Editing a minibinder against a Uma2 family endonuclease

The binder covers a hydrophobic patch of strands, rimmed by loops and charged side chains, on a Uma2 family endonuclease from Actinomycetes. Its first helix lies across the patch, and its second meets the rim.

Target: MENTRARSVDCVTNSNRSCPKGLAAYEVTSIAMPGDTDDYCTPDLVVLPDSWDTDDEWLADPADVELAVEVISKSEKAHQITGKNGWYGAAGVRTLLVVDPRFGRWALYRDPDAGVYPDPVEGTFGDPLVLPEPLSTAVDTACLPLYG

Starting binder, 66 residues: QSESSEEQQEIRLVIYLQIIENMDPKSQPKNLKKLIKRYGFEKVLKNIEKTGFENLIDILLEIKQQ

Computed backbone of the complex, before any changes:
Amino acid sequence: MENTRARSVDCVTNSNRSCPKGLAAYEVTSIAMPGDTDDYCTPDLVVLPDSWDTDDEWLADPADVELAVEVISKSEKAHQITGKNGWYGAAGVRTLLVVDPRFGRWALYRDPDAGVYPDPVEGTFGDPLVLPEPLSTAVDTACLPLYG
Amino acid sequence: QSESSEEQQEIRLVIYLQIIENMDPKSQPKNLKKLIKRYGFEKVLKNIEKTGFENLIDILLEIKQQ
């Protein structure tokens, strides 16, 4: 039963793509704009291959980022939020989760095209949130707190 | 850019714990160790208890015994 692909060995040996790897979550880890290390952003959380643990670099390549998470602060204004989302798209971060505890909302931006995210999947706290590869699971957003 | 109030930190911790809960179980201990390093054992435990992720409590206690 299971995977009947005659090429499962070829997938492992030839592509190295989609092979499971150890992951780690990091705080206070900056992501550089490709081609400009003076232009970087520091998400609240970033998920990277755990080889980052032994990397001497301080700026992550956005191509290595499996998930970036931005938690909107109480005082953030709409233009600041839009600017950060635009930055992540321009940098090529494949998956950005924006969480808004002010209103109990979240938005999942995926797969920027020419530096621009298409419309996100949106929800409120309590709606199922499906993380893409490599996490590939539903997150229970009902447990996320609101600002007091 | 994020606020660093106690409330903001707790919200971030709950979100981070939810991400860890959804990781491959083999990756969970090292990720919890990172949170402990940043926030301290007691704050991480307190927030795991708020979330009800009992499997993470077990892992956290194993880490403490090291």

All structures and outcomes here come from computational prediction, with no assay behind them. Each mutant is made from, and compared with, the incumbent, the best design so far. Edits always name binder positions.

1. What happens when R12I, V14K and I15R replace residues touching target Asp44, Leu144 and Val69, respectively? The modelled interaction gets far weaker. The mutant cannot be placed reliably, so its contacts are unknown, but putting two positive charges against hydrophobic surface is a likely cause.

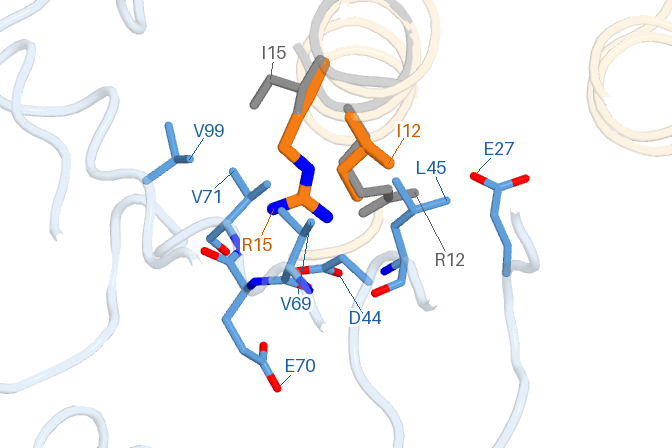
I15R and R12I, overlaid on the incumbent's pose near target Asp44 and Val69, with old side chains gray, new ones orange and target residues blue. The close-ups each come from a single predicted structure, whose polar contacts are dashed; only those that persist from model to model count as bonds in the text.

2. Binder Ile15 rests on target Val69, and binder Asn22 hydrogen-bonds to target Thr137. What do I15V and N22A do? They strengthen the modelled interaction, and both are kept. Val15 only grazes the target, Ala22 meets target Leu135, and binder Arg12 gains a salt bridge to target Asp44. Smaller side chains may let the helix settle better.

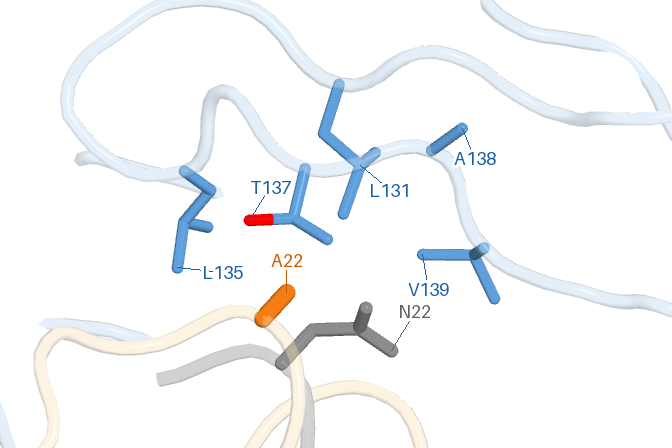
N22A beside target Leu135 and Thr137.

3. How do I19F and K30N fare, given that Ile19 touches target Leu45 and Leu67 and Lys30 pairs with target Asp50? The modelled interaction becomes much weaker. Phe19 also reaches target Val69, Leu131 and Val139, but the salt bridge goes, as do hydrogen bonds from the second helix to target Leu23. The ring may wedge the binder out of position.

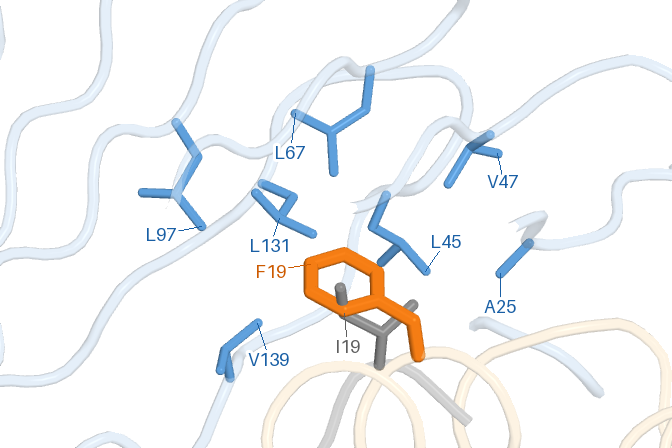
I19F among target Leu45, Leu67, Leu131 and Val139.

4. Binder Glu3 has no lasting partner, while binder Gln18 touches target Val139, Cys143 and Leu144 and bonds to the Asp140 backbone. What follows from E3R and Q18H? The modelled interaction is about the same, and the incumbent stays. Arg3 remains free, and His18 keeps the Val139 contact and backbone bond, which may suffice.

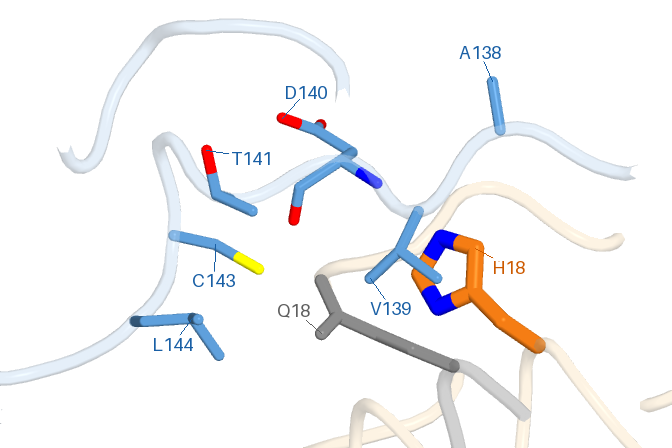
Q18H beside target Val139 and Asp140.

5. Binder Glu7 pairs with target Lys74, touches Tyr147 and bonds to the Gly148 backbone; binder Ser27 bonds to the target's Leu23 backbone. What if E7L and S27F accompany Q18E, beside target Asp140? A far weaker modelled interaction results. Leu7 lies along target Pro145 to Tyr147, and Phe27 meets target Gly22 and Asp50. This packing probably cannot repay the lost polar bonds, and Glu18 may repel Asp140.

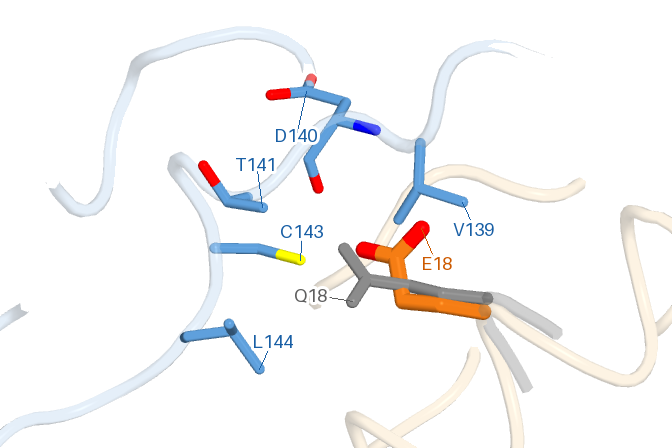
Q18E near target Val139, Asp140 and Leu144.

6. What comes of R12V, Y16E and Q18R, where Arg12 pairs with target Asp44, and Tyr16 and Gln18 bond to the target backbone at Ala25 and Asp140? The modelled interaction hardly changes, so none is kept. Val12 packs against target Asp44, Leu45 and Val71. A new salt bridge from Arg18 to Asp140 may offset the lost one and the nearness of Glu16 to target Glu27.

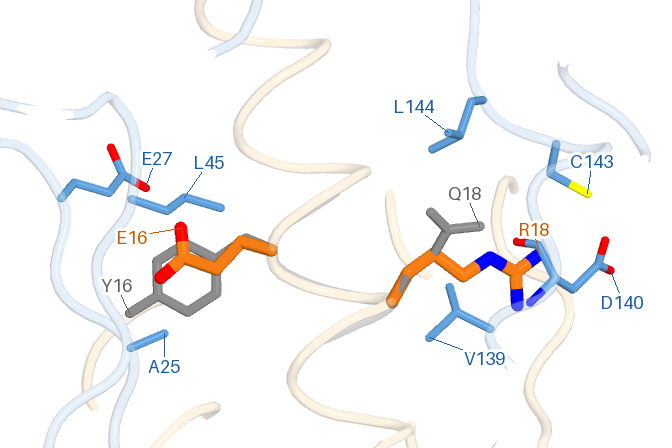
Q18R and Y16E with target Asp140, Ala25 and Glu27.

7. What do E7A and S27L do in place of the residues bonding to target Lys74, Gly148 and Leu23? They weaken the modelled interaction. Ala7 still touches target Tyr147, and Leu27 meets target Gly22 and Leu23, but neither side chain can form polar bonds, which is the likely cost.

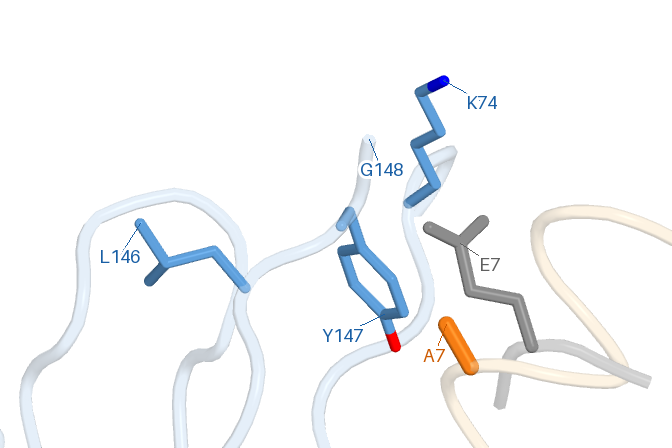
E7A beside target Lys74, Tyr147 and Gly148.

8. Binder Val14 sits on target Leu144 and Pro145, and binder Asn31 bonds to the target backbone at Leu23 and Ala25. How do V14I and N31Q compare? The modelled interaction grows stronger, making this mutant the incumbent. Ile14 keeps both partners, Gln31 keeps the Ala25 bond, and binder Ile11 and Met23 gain target Val71 and Leu135, respectively. Fuller hydrophobic packing may explain the gain, though neither edit is tested alone.

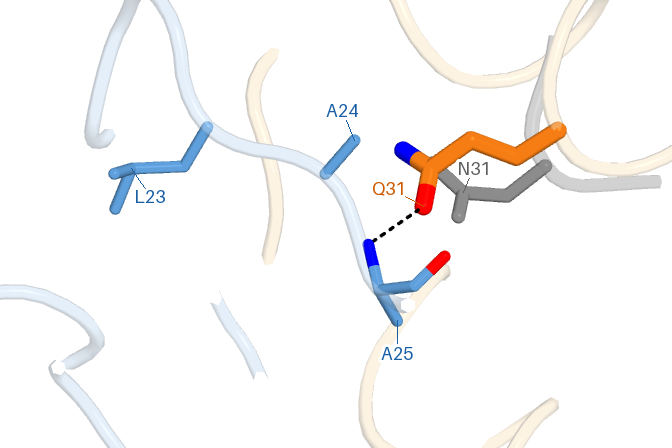
N31Q beside target Leu23, Ala24 and Ala25.

9. What about S2Y, E10L and L35N, when Ser2 has no stable contact and Glu10 and Leu35 only brush target Pro145 and Glu27? The modelled interaction weakens sharply. None of the new residues holds a target contact, and the interface offers no clear explanation. Asn35 might destabilize the binder's own fold.

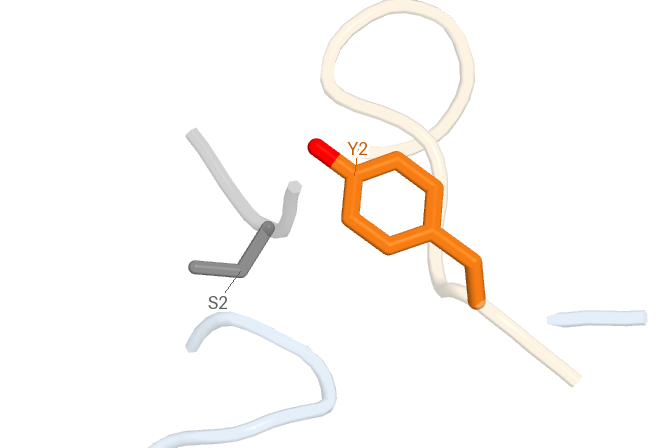
S2Y, with the old binder overlaid on the new pose and no target residue close enough to draw.

10. Binder Lys30 now pairs with target Asp53, and binder Lys50 skims target Cys143. Where do K30P and K50F lead? To a weaker modelled interaction. Phe50 settles against Cys143, but Pro30 gives up the salt bridge and may distort the second helix, since proline lacks a backbone amide hydrogen.

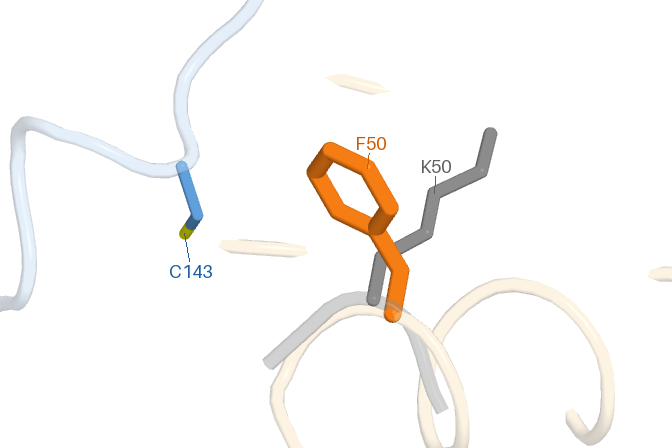
K50F beside target Cys143.

11. What is the effect of E21A and D24F, where Glu21 has no regular partner and Asp24 touches target Lys21 and shares a backbone hydrogen bond with target Pro20? The modelled interaction is much weaker. Phe24 touches both residues without that bond, and binder Met23 loses target Val47 and Leu135, suggesting that the binder's loop shifts.

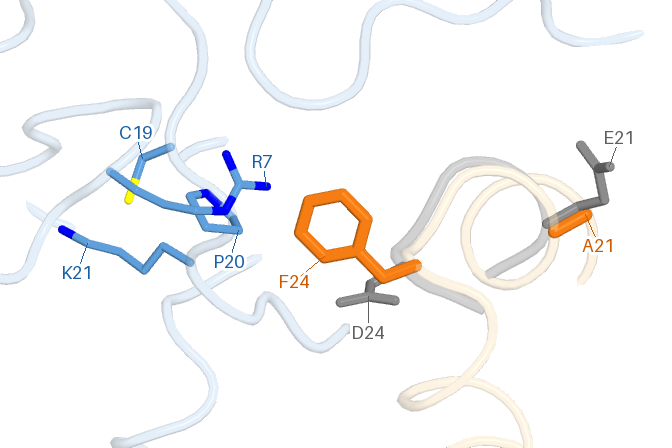
D24F and E21A near target Pro20 and Lys21.

12. Binder Met23 nestles among target Leu23, Ala24, Ala25, Val47 and Leu135, and binder Pro25 touches target Cys19. What do M23S and P25K bring? A large weakening of the modelled interaction. Ser23 merely grazes target Leu23, and Lys25 finds no partner. Emptying the methionine's hydrophobic pocket is the likelier cause.

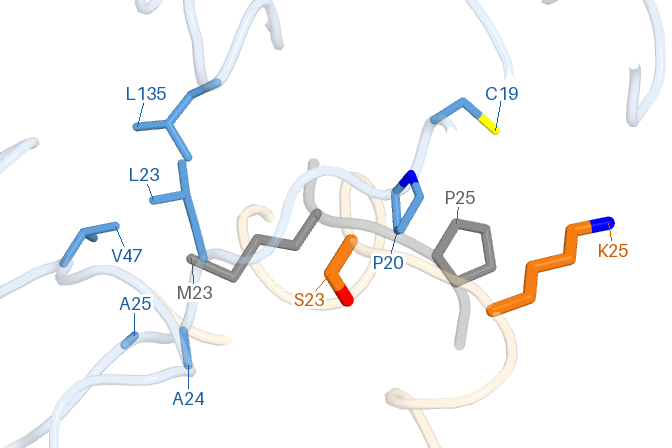
M23S and P25K with target Cys19, Leu23, Val47 and Leu135.

13. How does a mutant with V15I, I19F and L35N do, when the old residues touch target Leu45, Leu67 and, faintly, Glu27? Its modelled interaction is weaker. Ile15 adds target Val99 and Leu144, and Phe19 adds target Ala25, Val47 and Leu131, but binder Met23 loses target Ala25 and Leu135. Extra bulk may displace neighboring packing, and Asn35 may also contribute.

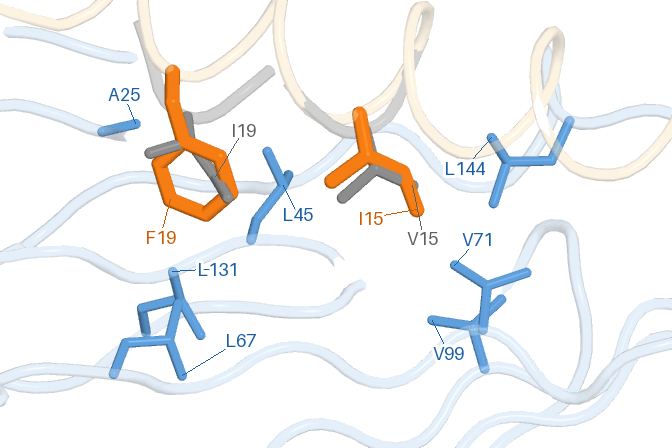
I19F and V15I among target Leu45, Leu67, Val99 and Leu131.

14. Binder Ile11 touches target Val71, Pro101, Pro145 and Tyr147; binder Tyr16 bonds to target Ala25, and binder Pro25 meets target Cys19. What happens with I11V, Y16L and P25R? The modelled interaction gets stronger, and all three carry forward. Val11 keeps every partner but Tyr147, Leu16 lies on target Glu27 and Leu45, and Arg25 is free. Binder Gln8 gains a hydrogen bond to target Asp44 as binder Arg12 loses its salt bridge there. Trimmer side chains may again seat the helix better.

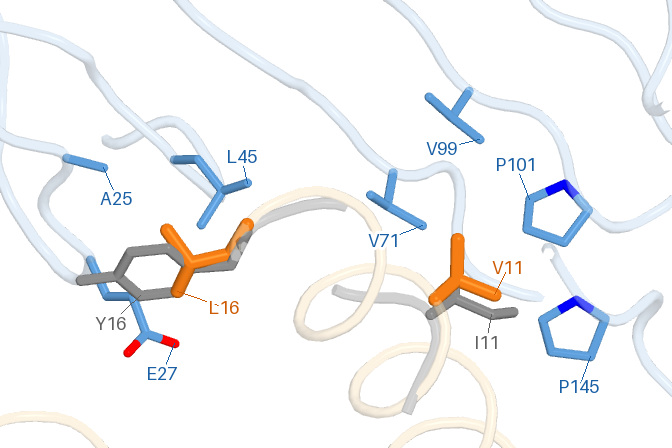
I11V and Y16L with target Glu27, Leu45, Val71 and Pro101.

15. What do Q8E and R12W change, given that Gln8 bonds to target Asp44 and the Val71 backbone, and Arg12 now pairs with target Glu27? They leave the modelled interaction far weaker. Glu8 turns toward target Ser73 and Lys74, while Trp12 touches only Val71. Repulsion between Glu8 and Asp44 probably compounds the lost salt bridge.

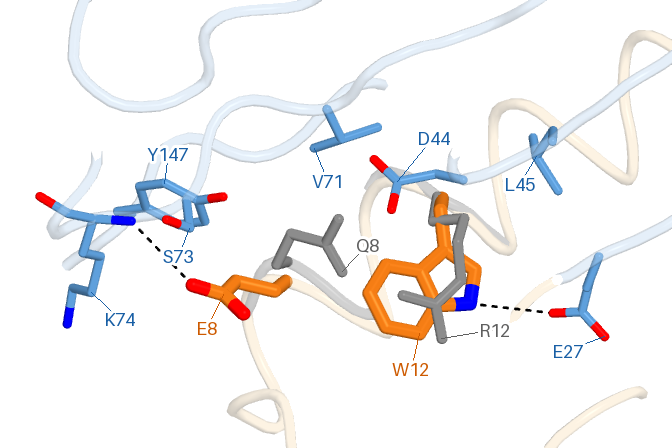
Q8E and R12W near target Glu27, Asp44, Val71 and Lys74.

16. Binder Glu7 bonds to target Lys74 and Gly148, binder Arg38 rests on target Glu27, and binder Lys50 brushes target Cys143. How do E7A, R38A and K50F fare? The modelled interaction weakens greatly. Ala7 retains only target Tyr147, Ala38 scarcely reaches Glu27, and Phe50 has no lasting contact. Binder Gln8 also loses its bond to target Asp44, so missing polar anchors are the likely reason.

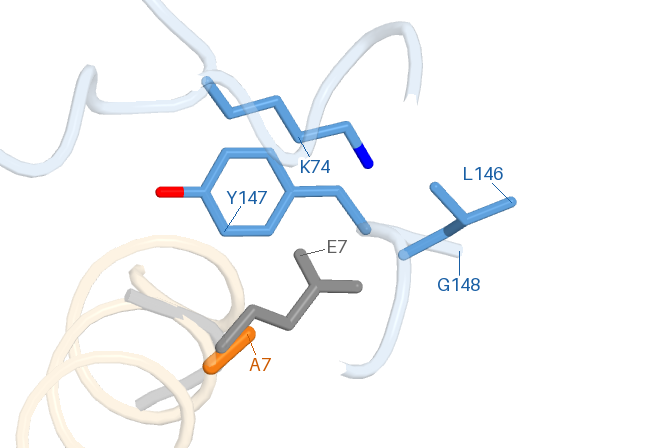
E7A with target Lys74, Leu146, Tyr147 and Gly148.

17. What if Q8E comes with R12Y, again replacing the partners of target Asp44 and Glu27? Once more the modelled interaction is far weaker. Tyr12 hydrogen-bonds to Glu27 and the Asp44 backbone, yet Glu8 turns away as before and binder Val15 loses target Leu45. The shared glutamate is suspect, although both mutants also swap arginine for a ring.

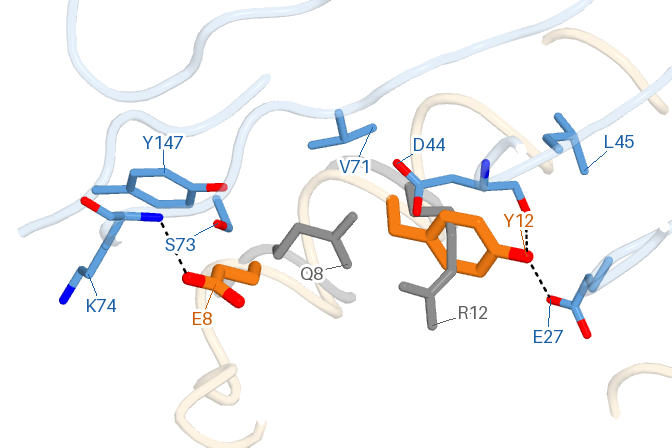
Q8E and R12Y near target Glu27, Asp44 and Ser73.

18. Binder Leu16 lies on target Glu27 and Leu45, and binder Asp24 shares a backbone bond with target Pro20. What results from L16M and D24A? The modelled interaction gets weaker. Met16 adds target Ala25, but Ala24 disengages and binder Gln8 loses its bond to target Asp44. These lost bonds probably outweigh the added packing.

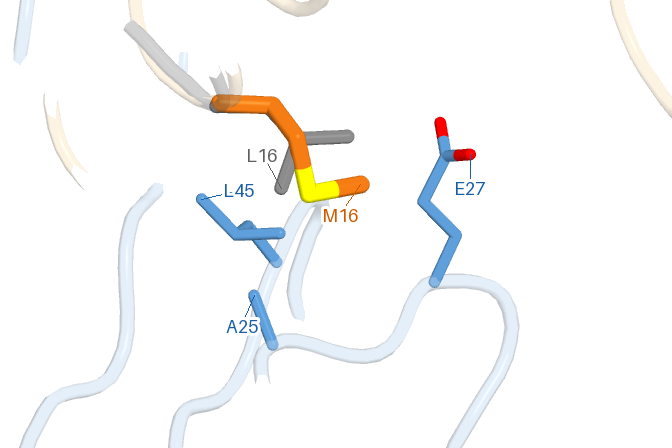
L16M beside target Ala25, Glu27 and Leu45.

The best design is mutant 14, whose modelled interaction is far stronger than the starting binder's. It carries I11V, V14I, I15V, Y16L, N22A, P25R and N31Q, and its interface is predicted with confidence.

Final binder: QSESSEEQQEVRLIVLLQIIEAMDRKSQPKQLKKLIKRYGFEKVLKNIEKTGFENLIDILLEIKQQ

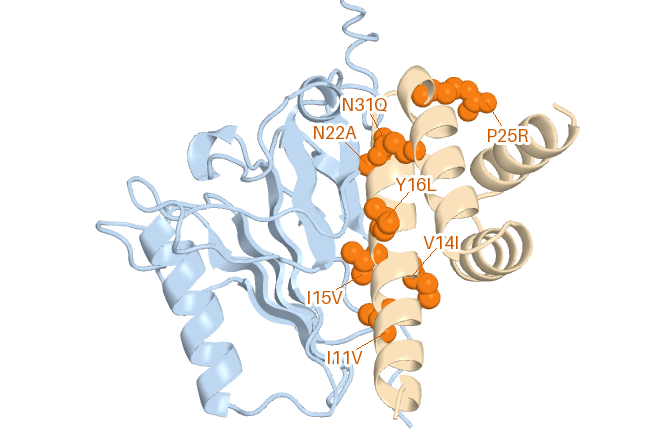
The final complex, with the target pale blue, the binder pale orange and side chains that differ from the start as orange spheres.

The predictions favor a first helix with compact aliphatic side chains at binder positions 11, 14, 15, 16, 19 and 22, facing the target's hydrophobic strands and its loop at Leu144 and Pro145. Beyond that helix, they favor binder Met23 in its pocket and Asp24 holding its backbone bond. Polar anchors surround this core: binder Glu7 with target Lys74, binder Gln8 with target Asp44, binder Lys30 with target Asp53, and binder Gln31 with the target's Ala25 backbone. Binder position 18 appears to accept glutamine, histidine or arginine.

Since every mutant combines edits, these preferences are inferences. The predictions argue against charges at binder positions 14 and 15, phenylalanine at 19, acids at 8 or 18, aromatic rings at 12 and asparagine at 35, and against trading the polar anchors for extra hydrophobic contact.